Student: The target is a HicB family antitoxin from Gammaproteobacteria, or possibly one domain of it: MDIQFPAVFEPQEPSGFFVRFVDIPEAITQGEDRIECEYNGAEVLSLILEEYFETEREIPRPSANVKNAHYIAPDAEIQAALLNRWAKNNLPSNGHVVIAPPPTTKECFTKAGQAMATG

The starting binder is a nanobody, numbered sequentially along its chain: QVQLVESGGGSVQAGGSLRLSCAASGQTRRLGAMGWFRQAPGKEREGVAALITSSGTTYYADSVKGRFTVSLDNAKNTVYLQMNSLKPEDTALYYCAATFSGNLREISEELFPYWGQGTQVTVSA

Computed backbone of the complex, before any changes:
């Protein structure tokens, strides 16, 4: 299962679309059609997430169920880094319920246990 | 966070030249494109020139082709706009802009999340 971020494709004059990521405002690109928008979107998303890792910025979780959004995955290396980052941020102390990161390889998360949002 | 600081604006007579500079600082390593926009009073902001940082590919508005040249000094993270044969209609507030996207098809402000404060260029007849 891929980690995917919602993007909105906005019509551009005279043709094509701007690609804007809901959760990552600086992730903006463009494409002529859906296939190009998805490709360019994945590219810019991956570049910006690399920057977030390098500068130790908090990485937003993808918003769920965004209407009219296209869900786009970053590169596999970036997805692995996200899972590690989110797993470390939610590591339990003794007796606490573990908040599972967003889905990655299903076996990793299935073995890690349960999901629970804590504040 | 990317900060952009323009300089080099001023007043010049028609036919003259100016060179604008825009120094980028902060998280600049992965910037895909930098460019220049301008806004005259009462008009919408328009794209002037842009440069793809990886390839050096440049784009120009038709109104400035042959007169303006955009260039990049990667070592200083500074983009320049050389403006020659200036006309009164070039009078505007000039903004530097930057984006992580390297996929420009045109100079559209919607592609640029980072902006400078602007530098005034005034061309008298």

Where do they meet?

Tutor: CDR1 faces an acidic helical patch of the target, including Glu50, Glu51 and Glu54. CDR3 lies across the target's strand residues Phe18 and Ile28 to Gln30, reaching loop residues Glu26 and Glu32 and helix residues Asn40, Glu43 and Ile48. All structures and outcomes here are computed, so however plausible, they remain unmeasured.

Student: The first round puts isoleucine in place of Thr99 and glutamate in place of Arg105, both in CDR3. Thr99 grazes target Ile28, while Arg105 contacts target Gln30 and forms a salt bridge with Glu32. What happens?

Tutor: Predicted affinity decreases sharply, and no reliable pose emerges. Glutamate would plausibly repel target Glu32, though Ile99 may share the blame. The starting design remains the running best.

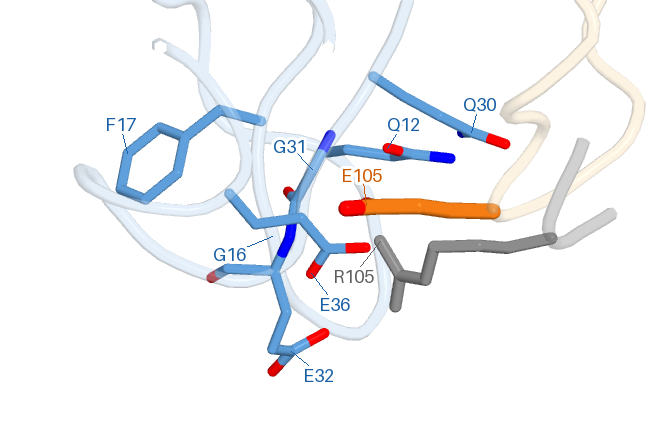
Glutamate in place of Arg105, overlaid on the earlier pose near target Gln30 and Glu32, with the old side chain gray, the new orange and target residues blue. Dashes in these pictures mark polar contacts in a single prediction; the text follows the consensus of the predictions, so the two can differ.

Student: What about glycine in place of both Arg30 and Glu110? Arg30, in CDR1, pairs with target Glu50, Glu51 and Glu54 and rests on Leu47. Glu110, in CDR3, lies against target Phe18.

Tutor: The predicted effect is negative. Gly30 makes no lasting contact, and Gly110 only skims target Phe18 and its neighbors. Lost charge pairing and lost packing could both contribute.

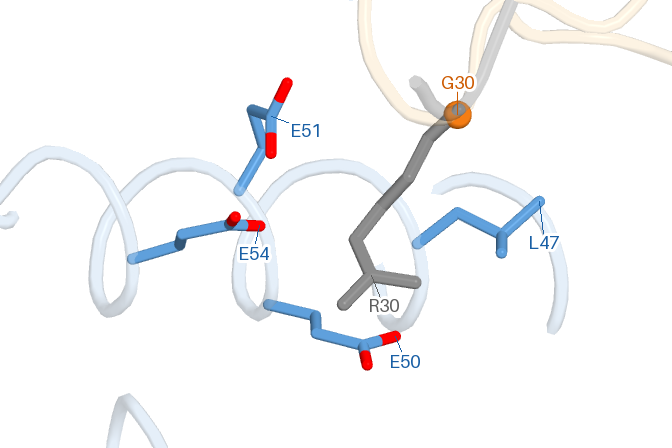
Glycine in place of Arg30, with target Leu47, Glu50, Glu51 and Glu54.

Student: And asparagine in place of Glu106, a CDR3 residue hydrogen-bonded to target Gln12?

Tutor: Predicted affinity is essentially unchanged, so the running best stays. Asn106 only brushes target Gln12, suggesting that bond is worth little.

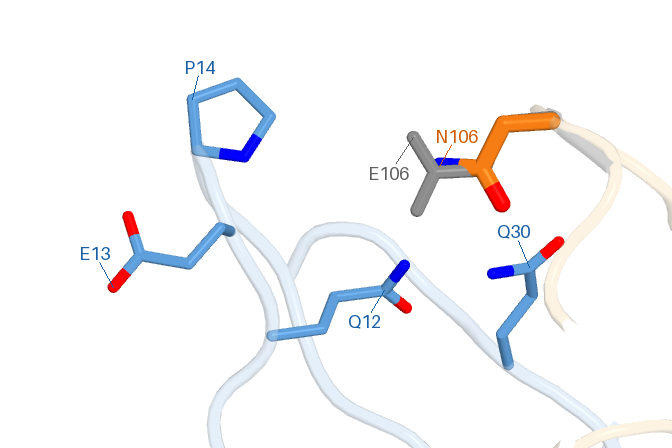
Asparagine in place of Glu106, near target Gln12, Glu13 and Gln30.

Student: Next come glycine in place of Ser54, tyrosine in place of Phe100 and valine in place of Leu104. Ser54, in CDR2, has no stable contact. In CDR3, Phe100 packs against target Glu26 and Ile48, and Leu104 grazes Gln30.

Tutor: Predicted affinity increases, and all three enter the running best. The new residues contact the target much as the old ones do, so contacts don't explain the gain.

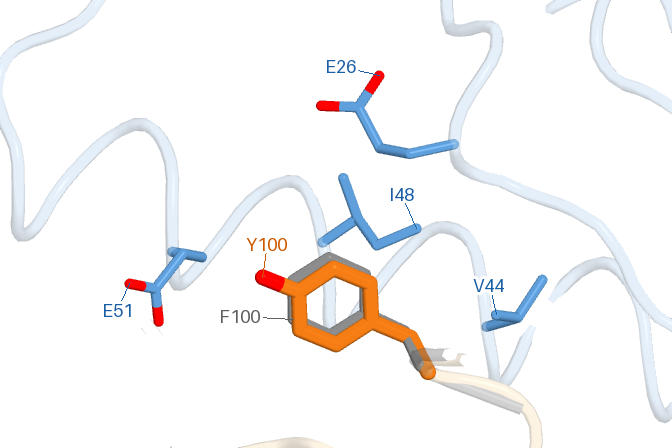
Tyrosine in place of Phe100, among target Glu26, Val44, Ile48 and Glu51.

Student: How does asparagine fare in place of Ser101, which nestles against target Thr29 and hydrogen-bonds to it?

Tutor: The predicted effect is strongly negative, with no dependable pose. Asparagine is also polar, but probably too long for this spot beside the target's strand.

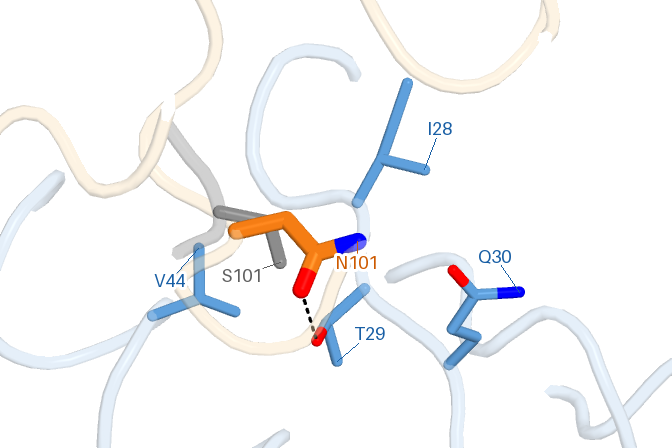
Asparagine in place of Ser101, near target Ile28, Thr29 and Val44.

Student: Suppose phenylalanine goes back in place of Tyr100, whose ring meets target Glu26 and Ile48?

Tutor: Predicted affinity decreases, so tyrosine stays. Phe100 keeps target Ile48 but loses Glu26. In this background the hydroxyl seems useful, perhaps by positioning the ring.

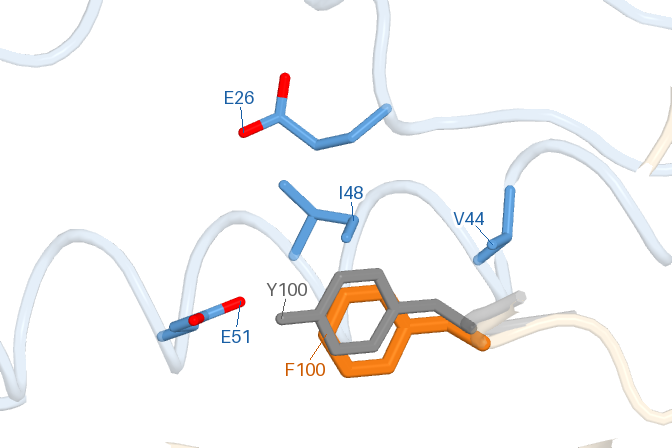
Phenylalanine in place of Tyr100, with target Glu26 and Ile48.

Student: What of asparagine in place of Tyr114, the CDR3 residue resting on target Glu26?

Tutor: There is a large decrease in predicted affinity. Asn114 has no persistent contact, and a new hydrogen bond from binder Arg105 to target Ser15 doesn't compensate. Asparagine is probably too short to cover Glu26.

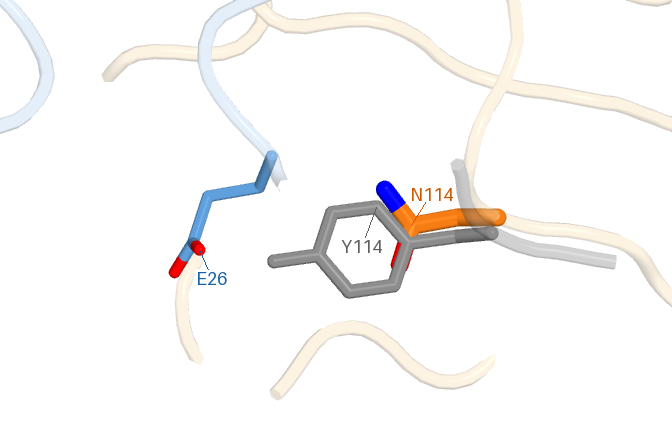
Asparagine in place of Tyr114, beside target Glu26.

Student: Now arginine in place of Thr28, in CDR1, and glycine in place of Glu106. Thr28 has no regular partner, and Glu106 by now only skims the target around Gln12.

Tutor: The predicted effect is positive, and both mutations join the running best. Arg28 packs against target Glu54 and makes a backbone hydrogen bond with Glu51, while Gly106 has no steady contact. Binder Arg29 gains a salt bridge to target Glu50, and binder Gln1 bonds to target Arg57, though binder Gln27 and Arg30 lose packing. Both mutations make the binder more positive, which likely suits this acidic surface, but neither can be credited alone.

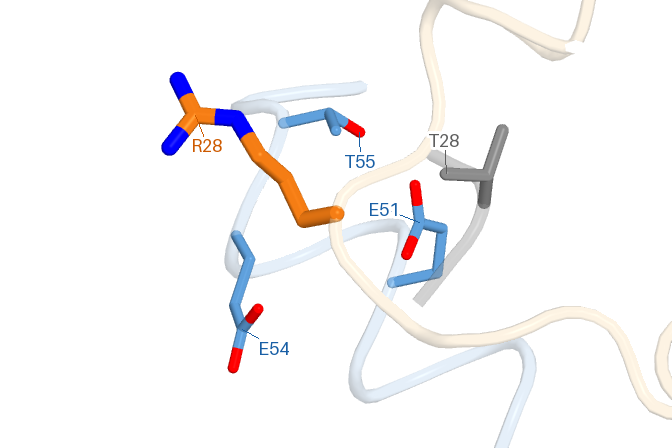
Arginine in place of Thr28 near target Glu51, Glu54 and Thr55, with the old binder overlaid on the new pose.

Student: What does glycine do in place of Pro113, which sits in CDR3 against target Glu26 and Ile28?

Tutor: Predicted affinity decreases steeply, and the pose becomes uncertain. Proline likely supplies both a packing surface and a stiff backbone, and glycine offers neither.

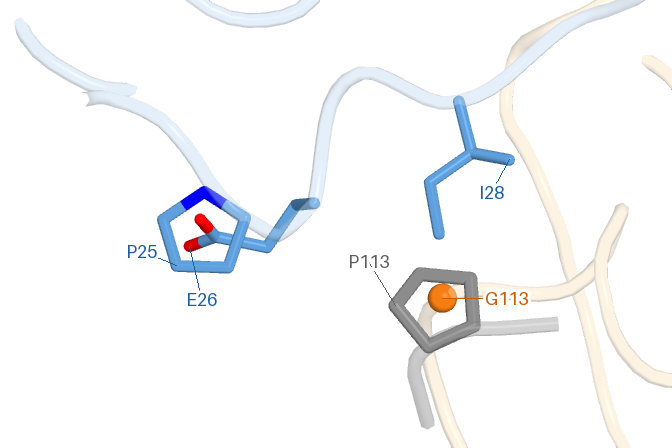
Glycine in place of Pro113, beside target Pro25, Glu26 and Ile28.

Student: Consider isoleucine in place of Arg29, threonine in place of Asn103 and arginine in place of Tyr114. Arg29 forms salt bridges with target Glu50 and Glu54. Asn103 hydrogen-bonds to target Gln30, Asn40 and Glu43, and Tyr114 now bonds to Glu26 as well as covering it.

Tutor: Together their predicted effect is negative. Ile29 trades the salt bridges for packing on target Leu47 and Glu51, and Thr103 bonds to target Thr29 instead. Arg114 pairs with target Glu26 but approaches the like-charged Arg57. Any of these could be costly.

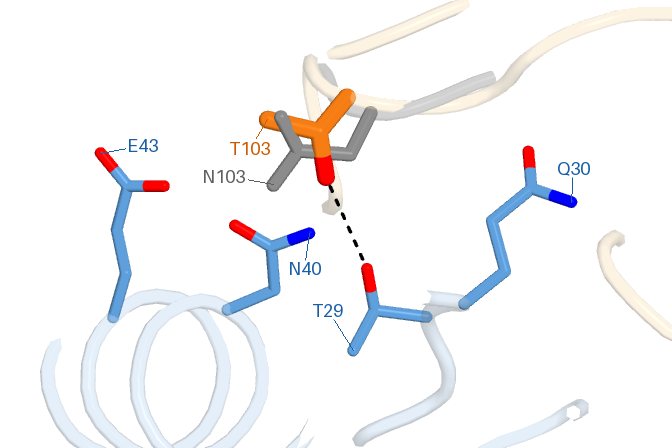
Threonine in place of Asn103, with target Thr29, Gln30, Asn40 and Glu43.

Student: And phenylalanine in place of Arg105, with threonine in place of Pro113? Arg105 pairs with target Glu32, and Pro113 rests on Glu26 and Ile28.

Tutor: Predicted affinity decreases greatly, leaving no trustworthy pose. Losing proline might suffice, as the glycine variant suggests, so the cost of losing the salt bridge is unclear.

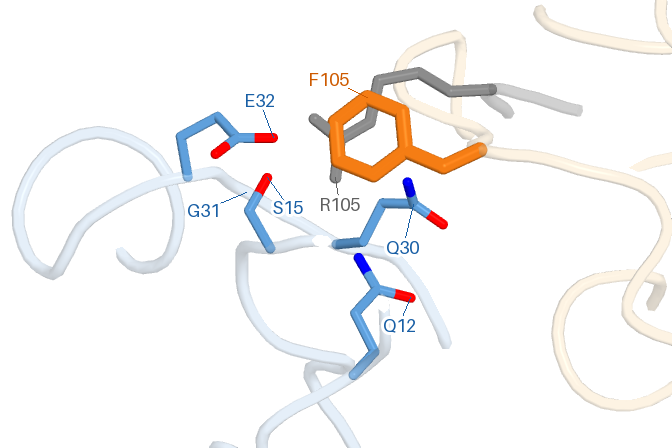
Phenylalanine in place of Arg105, near target Gln30, Gly31 and Glu32.

Student: What about phenylalanine in place of Tyr100 in the present background? The tyrosine now packs against target Ile48 and Glu51 and hydrogen-bonds to Glu51.

Tutor: This time predicted affinity increases, and Phe100 enters the running best. The packing persists, while that hydrogen bond disappears, as does the one from binder Gln1 to target Arg57. The contacts don't account for the gain. With Arg28 and Gly106 present the ring has different neighbors, so the hydroxyl's value apparently depends on context.

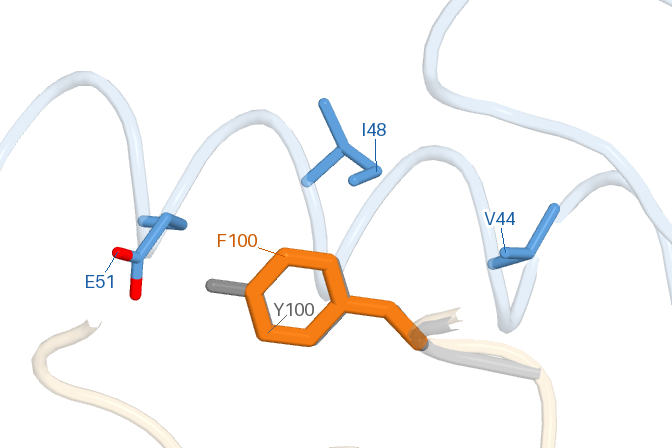
Phenylalanine in place of Tyr100, with target Val44, Ile48 and Glu51.

Student: Then lysine in place of Arg28, tyrosine in place of Val104 and aspartate in place of Glu110? Arg28 lies along target Glu51, Glu54 and Thr55, Val104 grazes Gln30, and Glu110 leans on Phe18.

Tutor: The predicted effect is negative. Lys28 and Tyr104 keep their predecessors' contacts, and Asp110 even adds a salt bridge with target Arg20. The contacts leave this decrease unexplained.

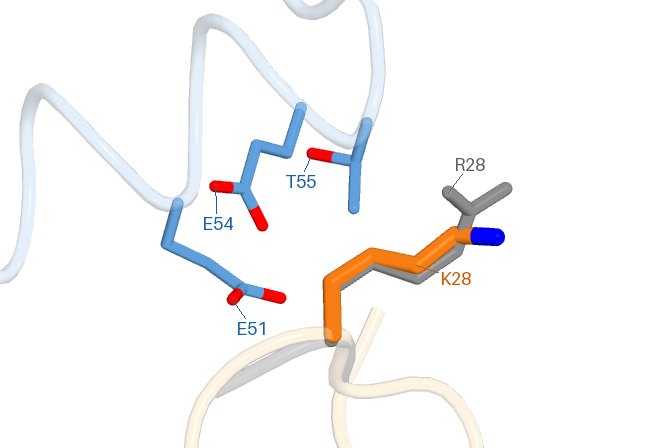
Lysine in place of Arg28, beside target Glu51, Glu54 and Thr55.

Student: How about tyrosine in place of Gln27 and proline in place of Ser101? Gln27 only brushes target Glu51, while Ser101 bonds to Thr29.

Tutor: Predicted affinity decreases. Tyr27 remains peripheral, Pro101 leaves target Thr29 for Val44, and binder Asn103 stops packing on target Asn40. Proline cannot donate a hydrogen bond, which may matter, though the mutations aren't separated.

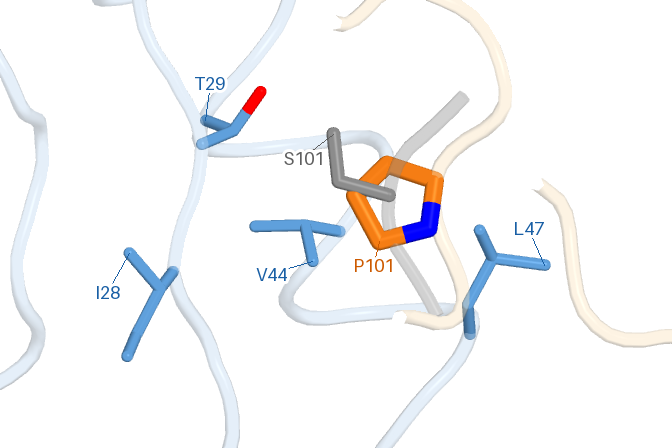
Proline in place of Ser101, near target Thr29 and Val44.

Student: And asparagine in place of Arg29, with threonine in place of Ser101? Arg29 pairs with target Glu50 and Glu54 and contacts Glu51, and Ser101 still holds Thr29.

Tutor: The predicted effect is about neutral, so neither is kept. Asn29 gives up the salt bridges but hydrogen-bonds to target Glu51. Thr101 preserves the bond to target Thr29 and adds packing on Ile28, probably because it retains a small hydroxyl side chain. Both may be tolerated, or their effects may cancel.

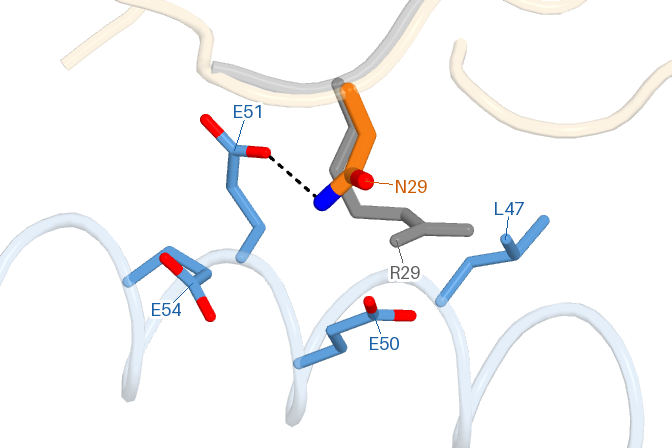
Asparagine in place of Arg29, with target Glu50, Glu51 and Glu54.

Student: Which design is best overall?

Tutor: The one carrying Arg28, Gly54, Val104 and Gly106, with Phe100 restored. Its predicted affinity increases greatly over the start, and its interface is modelled with confidence: QVQLVESGGGSVQAGGSLRLSCAASGQRRRLGAMGWFRQAPGKEREGVAALITGSGTTYYADSVKGRFTVSLDNAKNTVYLQMNSLKPEDTALYYCAATFSGNVRGISEELFPYWGQGTQVTVSA

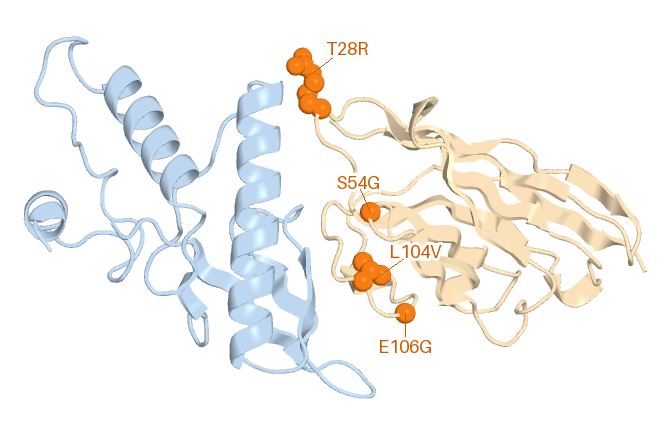
The final complex, with the target pale blue, the binder pale orange and side chains differing from the start as orange spheres.

Student: So what does this target want from a binder?

Tutor: The predictions favor a CDR3 with Pro113 and Tyr114 covering target Glu26 and Ile28, a small hydroxyl side chain at binder position 101 beside target Thr29, and an aromatic ring at 100 against target Ile48. The best design also keeps Asn103 by target Asn40 and Glu43, Arg105 by target Glu32, and Ser108, Glu110 and Leu111 on target Phe18, although their separate contributions are unresolved.

In CDR1, the predictions lean toward arginines at 28 to 30 facing the acidic helix, with some latitude at 29, while binder position 106 needs no contact. They disfavor glycine at 113, asparagine at 101 or 114, and combinations that remove Arg105. An added salt bridge alone is no assurance of higher predicted affinity.